User: How can a binder satisfy a site that mixes opposite charges, small hydroxyl side chains and exposed hydrophobic rings? The target is pyridoxamine 5'-phosphate oxidase from Cellulomonas, and the design is a 77-residue minibinder.

Target sequence: MTGPRSTEQRRQDALYRLGHDVDAWVATTDTDTGTPRLTPLSFLWHDEALLFSTSAGSPTARNLATNPSVQVGIGLTRDVVLVQGTVETLPAISEELGDAFAAKAGFDPRTLSTAYPYFRLMPRTIQVWREEDELAGRWVMRGGVWQ

Starting binder: QISDDDYELKLFEGRRLLREVLQERRRRARRRGGGGPSAEEEAAVEARLNELFKQFVASTDEDEMNDIMAQMDALRN

Backbone model:
């Protein structure tokens, strides 16, 4: 078999997954209890960030209101793309971005009967690795900068 | 009435169903090579699917949501 992927190949593979995968596991934490929550959400990769939307009353949204730290797992545990960063709640969304999200995610939060805020995750680290021989060099982004 | 937690997961499942039905119909239309339903007929089914999804999202009753999902699934054929 081939050896580990180069940093550039891993960056391209991560960008491919971010651009094409629709759903991801999103981990949030209750600030008061420390209780973690892991929820599948649809996302849009746009302008170097991930965009999510879920019900304002959901445990996920409640966690994000007081704890902006998030991890996102995309794909399989044997083909890891793991994003860590911080989330901000968007006060408004442009028509263009709202349309892009709806097209990618398959639903339009702007039309829903209950409030569905948009959350924007700014990546700080991204890990990409498949096997033990890829543990070295797994950080394709650190400090918000592609490596 | 459906809880916010259950609604979040139900919405996720409904979206996946909508996407699956659309993909399957488009795949079958390609195999028929134009001998099957017209573009107008497929557009009508897609419009029906989207209308059902709008009703699904607006619902707060789990049984109603399940019924709508069953109707969406029936359009797979």
């Amino acid at each position: 078999m081939t050896g580990p992927r180069s940093t550039e190949q891993r960056r391209q593979d991560a960008l491919y997954r971010l651009g094409h995968d629709v759903d991801a596991w999103v981990a949030t934490t209750d600030t008061d209890t420390g209780t973690p929550r892991l929820t599948p959400l649809s996302f849009l990769w746009h302008d170097e960030a991930l965009l999510f939307s879920t019900s304002a009353g959901s445990p996920t949204a409640r966690n994000l209101a007081t704890n902006p730290s998030v991890q996102v797992g995309i794909g399989l545990t044997r083909d890891v793309v793991l994003v860590q960063g911080t989330v901000e709640t968007l006060p408004a969304i442009s028509e263009e971005l709202g349309d892009a999200f709806a097209a990618k995610a398959g639903f339009d939060p702007r039309t829903l009967s209950t409030a569905y805020p948009y959350f924007r995750l700014m990546p700080r680290t991204i890990q990409v690795w498949r096997e033990e021989d890829e543990l070295a060099g797994r950080w394709v982004m650190r400090g918000g900068v592609w490596q | 009435q459906i809880s916010d937690d259950d609604y979040e997961l139900k919405l996720f499942e409904g979206r996946r169903l909508l996407r699956e039905v659309l993909q399957e119909r488009r795949r079958r239309a390609r195999r028929r090579g134009g001998g099957g339903p017209s573009a107008e007929e497929e557009a009508a089914v897609e419009a029906r699917l989207n209308e059902l999804f709008k009703q699904f999202v607006a619902s707060t009753d789990e049984d109603e949501m399940n019924d709508i999902m069953a109707q969406m699934d029936a359009l797979r054929n």

Expert: It has to pair charges and hydrogen bonds while covering nonpolar surface. Initially, the binder's first helix brings E8 to target R37 and R15 to target D23, while its second lays F53 and V57 on target F107 and L112. All structures and outcomes here are computed, not measured.

User: Take the best design so far as the baseline. How would a binder carrying E8->W and R16->I fare against it?

Expert: Likely far worse. E8 forms a salt bridge with target R37 and a hydrogen bond with target T54, whereas R16 only grazes the target. The variant has no reliable pose, plausibly because bulky, neutral tryptophan cannot replace that carboxylate.

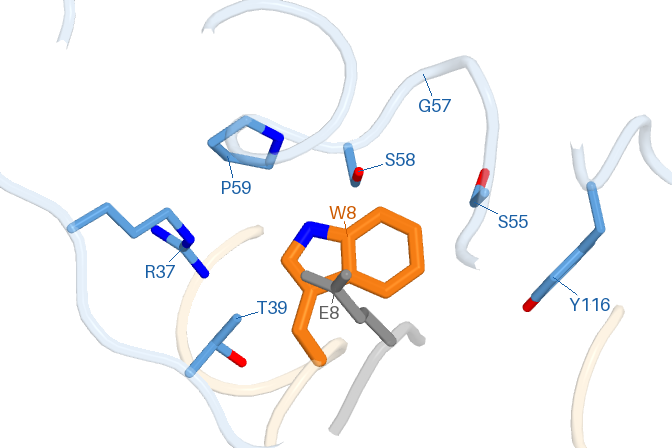
E8->W near target R37, S58 and P59, with the old side chain gray, the new one orange and target residues blue. Each close-up shows one of several predicted models, with close polar atoms joined by dashes; the text counts only contacts that most of the models share.

User: Does E8->H with F53->L improve binding?

Expert: No, predicted binding declines sharply. Histidine lacks the negative charge that suits target R37, and leucine removes the ring resting on target F107. No dependable pose emerges, and either mutation could be responsible.

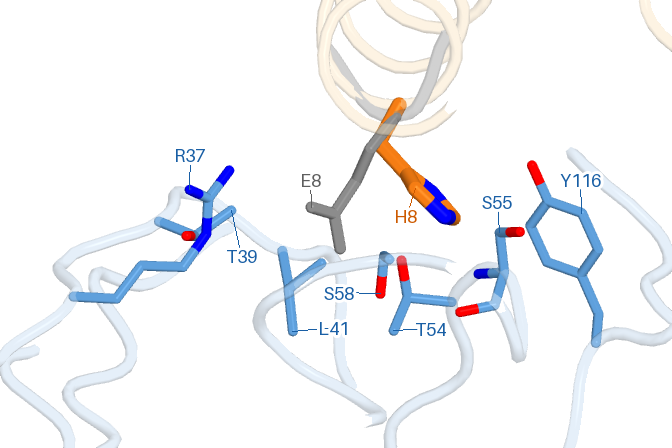
E8->H near target R37 and T54, with the variant laid onto the earlier pose.

User: True or false: R16->K weakens binding.

Expert: False; it is predicted to bind about as well. Arginine only brushes target D23, and lysine makes no consistent contact. The pose shifts, with binder R15 losing its salt bridge and binder E8 reaching the target T60 backbone, changes that may offset each other.

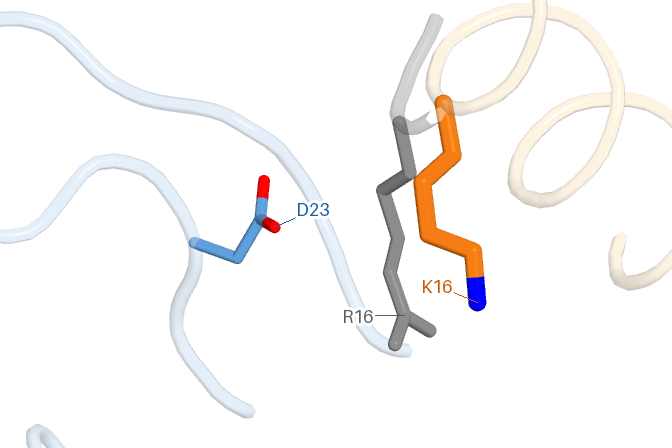
R16->K beside target D23.

User: Is binding impaired by F12->V with F53->K?

Expert: Yes, severely in the prediction. F12 lies against target D23 and P40, and F53 against target F107. Valine has less reach and lysine brings charge to a nonpolar contact, so either might explain why no convincing pose remains.

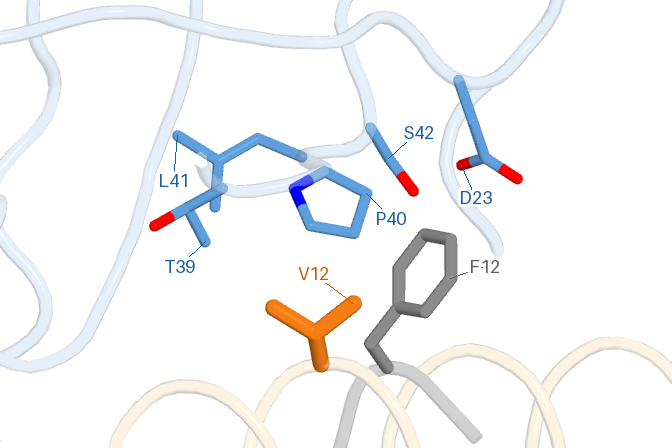
F12->V near target D23, P40 and L41.

User: Would E8->V alone outcompete the baseline?

Expert: No, it would plausibly lose by a wide margin. Valine can neither pair with target R37 nor hydrogen-bond to target T54. This mutation alone leaves the pose uncertain, suggesting that the carboxylate anchors the helix.

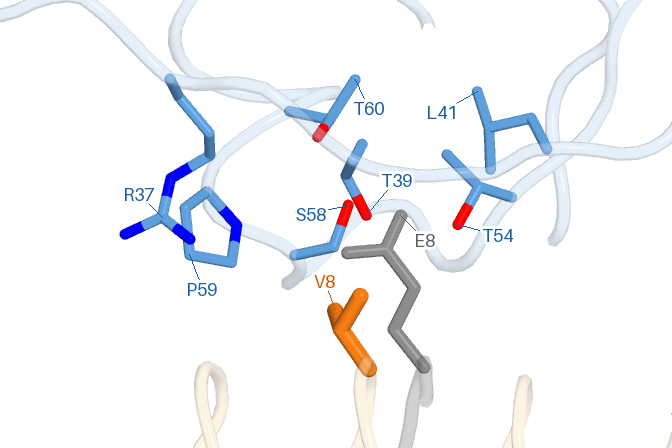
E8->V near target R37, T54 and T60.

User: Is L9->I with L11->M worth pursuing?

Expert: Not for binding, which is predicted to be unchanged. Position 9 remains peripheral. L11 sits against target F107 and Y116, whereas methionine only skims Y116. Binder R15 loses its salt bridge, but binder Y7 gains contact with target S55, perhaps compensating.

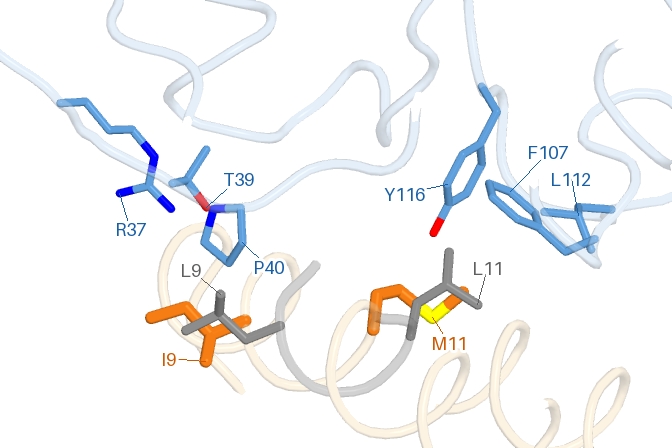
L9->I and L11->M near target P40, F107 and Y116.

User: How would Y7->F with L9->I fare?

Expert: Likely on par with the baseline. The ring at position 7 moves from target Y116 to S55, and I9 has no lasting contact. In the shifted pose, binder R15 loses its polar contacts while binder R19 bonds to the target A105 backbone. Tyrosine's hydroxyl seems dispensable in this arrangement.

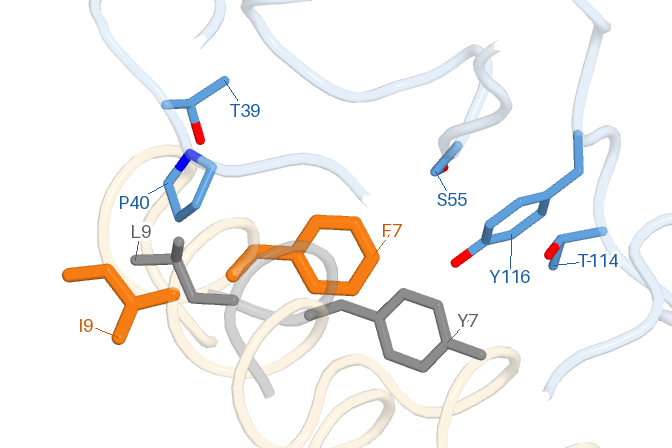
Y7->F and L9->I near target P40, S55 and Y116.

User: Does binding improve with R16->K and L18->P?

Expert: No, predicted binding falls steeply. L18 hardly touches target G106, yet the variant has no credible pose. Since R16->K alone is tolerated, proline is the likely cause: it lacks the backbone NH that the first helix needs.

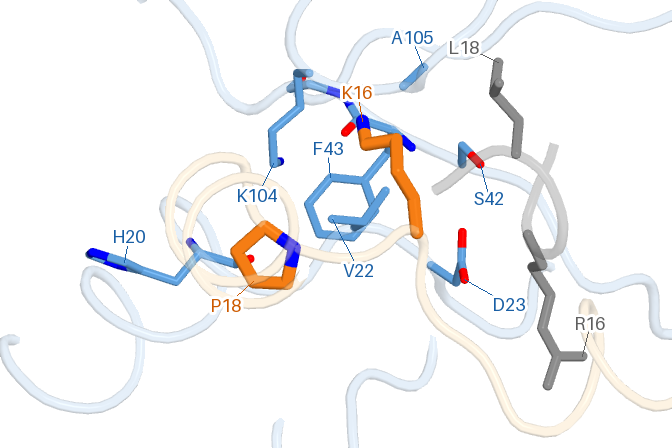
R16->K and L18->P near target V22, D23 and A105, with the variant laid onto the earlier pose.

User: True or false: D4->A with E8->V binds less well than the baseline.

Expert: True, far less well by prediction. D4 rests on target G57 in the baseline, and this variant has no reliable placement. E8->V does that by itself, so we learn only that alanine does not rescue it.

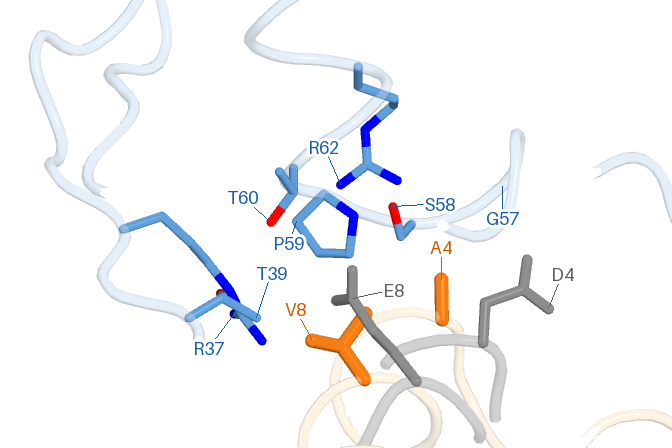
D4->A and E8->V near target R37, G57 and R62.

User: Is binding impaired by L11->I with V57->T?

Expert: Not at all; it is predicted to be enhanced, making this the new baseline. I11 keeps target Y116 but releases F107, while T57, shaped like valine, still meets target L112. Binder Y7, E8 and R19 gain contacts with target S55, S58 and V22, respectively. The helices may sit better, though neither mutation can be credited alone.

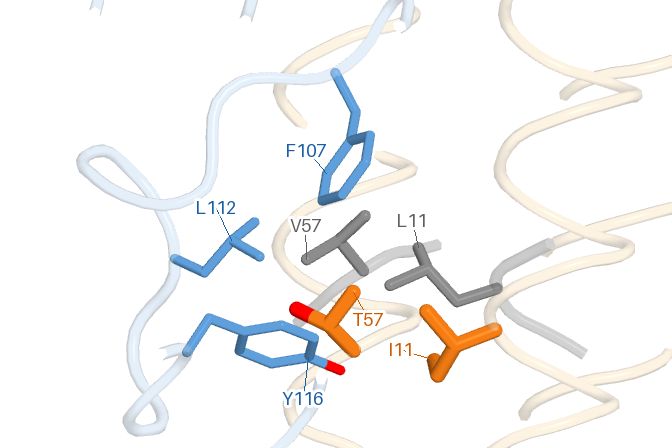
L11->I and V57->T near target F107, L112 and Y116.

User: Would E8->N with L9->Q outcompete that baseline?

Expert: No, it would plausibly lose heavily. E8 now engages target R37, T54, S58 and T60, and L9 leans on target P40. Asparagine offers hydrogen bonds without charge, and glutamine is less hydrophobic than leucine. The pose becomes uncertain, consistent with a need for charge at position 8.

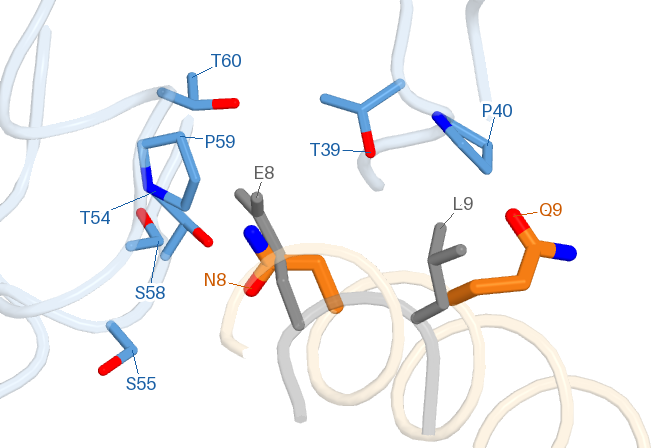
E8->N and L9->Q near target P40, S58 and T60.

User: Is E8->D with R15->E worth pursuing?

Expert: Yes, it is predicted to bind better and becomes the baseline. The shorter D8 gives up target T54 but keeps R37, S58 and T60, adding a bond to the T60 backbone and packing against T39 and P59. E15 abandons arginine's links to target D23, S42 and A105, stays on F107 and hydrogen-bonds to Y116. Binder Y7 also bonds to target S55. A closer fit may explain the gain, but the mutations' contributions are inseparable.

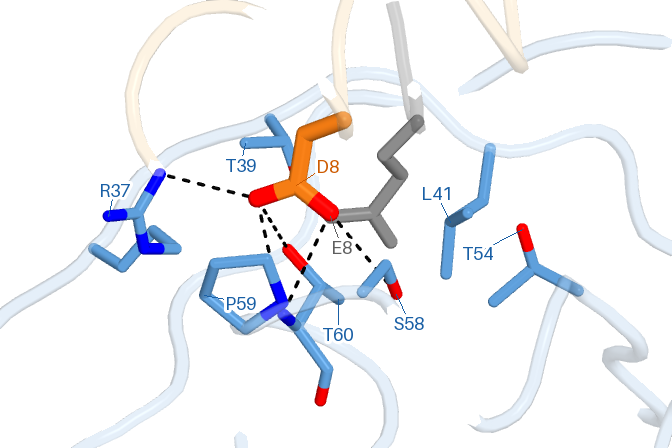
E8->D near target R37, S58, P59 and T60.

User: How would D8->Y with R19->N fare?

Expert: Likely far worse. R19 now holds target D23, S42 and the A105 backbone, R15's former partners. Asparagine is short and neutral, while tyrosine removes the charge facing target R37. Losing both salt bridges could explain the lack of a trustworthy pose.

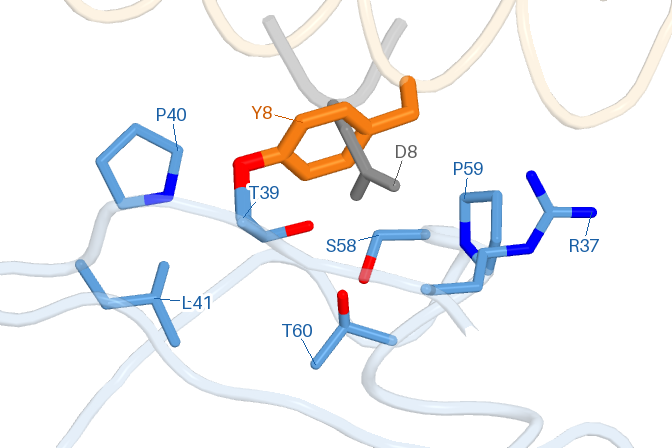
D8->Y near target R37, S58 and T60.

User: Does K54->R improve binding?

Expert: No, predicted binding declines. Lysine skims target T111, L112 and S113. Arginine settles against L112, while binder I11 loses target S55. The larger head group might disturb the fit, but the contacts offer no clear explanation.

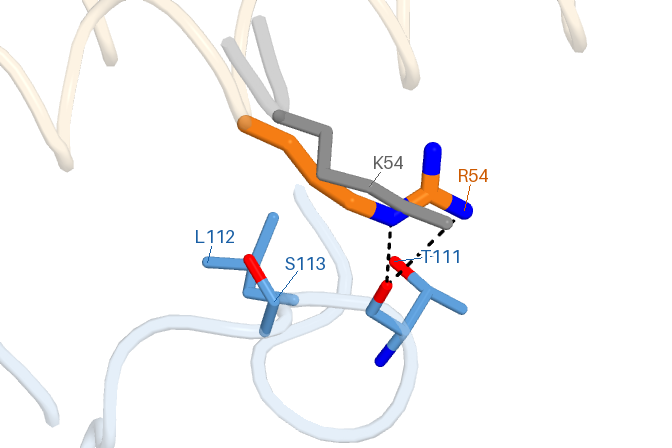
K54->R beside target T111, L112 and S113.

User: True or false: D8->F with A58->N binds less well than the baseline.

Expert: True, the predicted loss is large. A58 only brushes target S113 and T114, whereas D8 is closely engaged. Phenylalanine offers no polar group to target R37 or T60, making it the likelier reason that no firm pose is found.

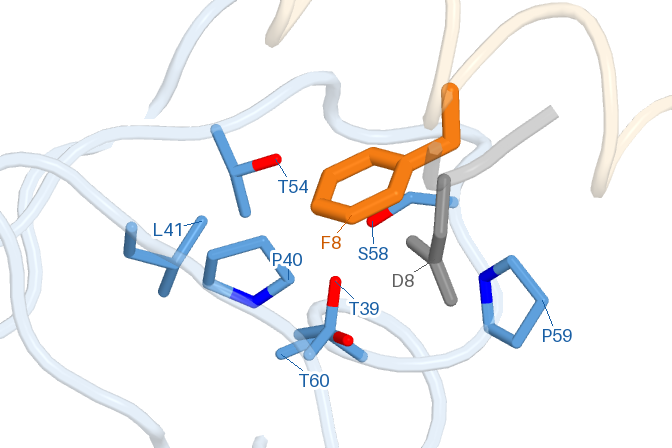
D8->F near target S58, P59 and T60.

User: Is binding impaired by E15->Q with T57->V?

Expert: No, it is predicted to be preserved, and the baseline stays. Glutamine keeps the contact with target F107 and the hydrogen bond to Y116, so charge seems unnecessary here. Valine retains threonine's contact with target Y116 and adds L112. The bond to target T114 survives because it uses the binder's backbone.

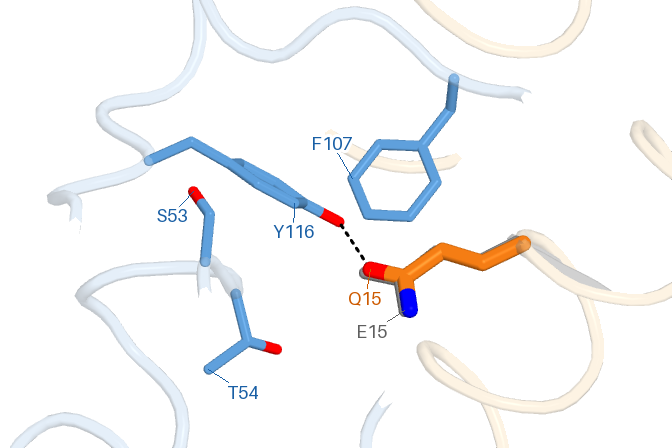
E15->Q near target F107 and Y116.

User: Would E15->K with R19->K outcompete the baseline?

Expert: No, plausibly it would lose. The pose changes: K15 leaves target Y116 and takes over D23, S42 and the A105 backbone, while K19 merely grazes target V22. One lysine apparently cannot replace the combined work of E15 and R19.

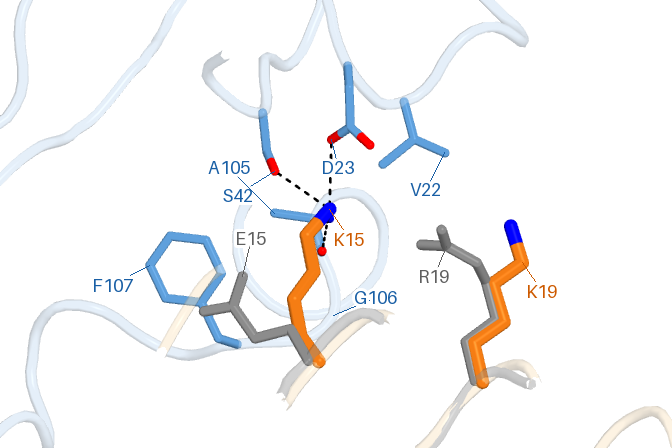
E15->K and R19->K near target D23, S42 and A105, with the old binder laid onto the new pose.

User: Is E15->A with F53->V worth pursuing?

Expert: No, it is predicted to bind far worse. Alanine touches target G106 and F107 but cannot hydrogen-bond to Y116, and valine loses phenylalanine's hold on target F107 and L112. The pose shifts, breaking binder D4's salt bridge with target R62. Both smaller side chains may contribute.

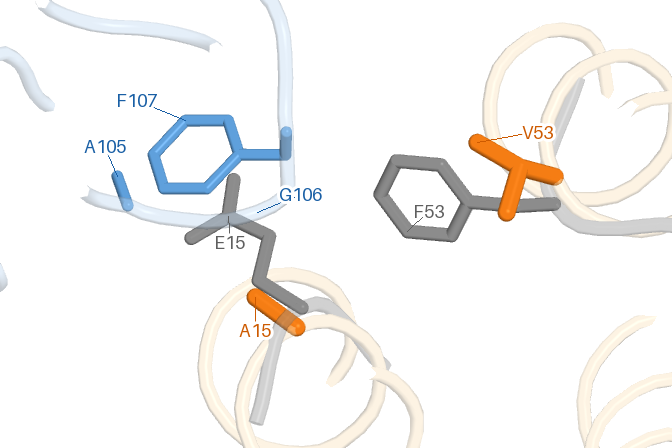
E15->A and F53->V near target G106 and F107, with the old binder laid onto the new pose.

User: How would I11->L fare?

Expert: Likely better, so it becomes the baseline. Both side chains rest on target S55. Binder D5, L9 and T57 gain contacts with target R37, T39 and L112, respectively, while binder D8 loses target T39 and S58. These exchanges do not clearly explain the gain, though leucine's greater helix propensity might help.

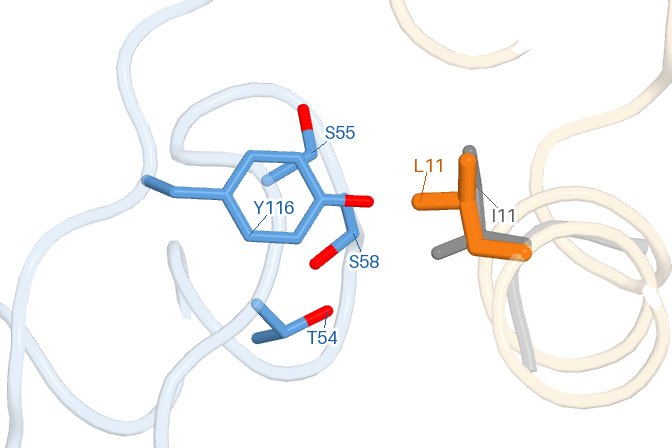
I11->L near target S55 and Y116.

User: Which design is best overall?

Expert: This last one, which has a confidently modelled interface and is predicted to bind far better than the start. It carries E8->D, R15->E and V57->T, with leucine restored at position 11.

Final binder: QISDDDYDLKLFEGERLLREVLQERRRRARRRGGGGPSAEEEAAVEARLNELFKQFTASTDEDEMNDIMAQMDALRN

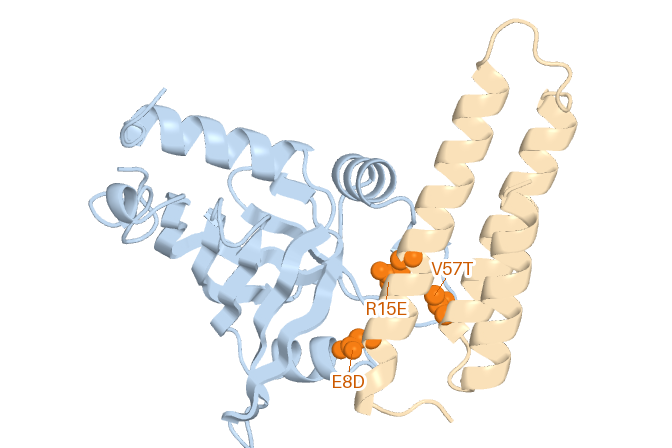
The final complex, with the target pale blue, the binder pale orange and side chains that differ from the start as orange spheres.

User: What does this target want from a binder?

Expert: The predictions favor a carboxylate at binder position 8, facing target R37 and T60. The best design uses aspartate, supported by binder D5 and D4, which pair with target R37 and R62. They also favor arginine at 19 for target D23, S42 and the A105 backbone, alongside glutamate or glutamine at 15 to hydrogen-bond with target Y116.

For packing, the favored binder has Y7 and L11 against target S55, F12 on target P40 and L41, and F53 over target F107 and L112. Threonine or valine suits position 57.

The predictions argue against neutral residues at 8, proline within the first helix and arginine at 54. Replacing F12, R19 or F53 also looks risky, although that evidence comes only from paired mutations.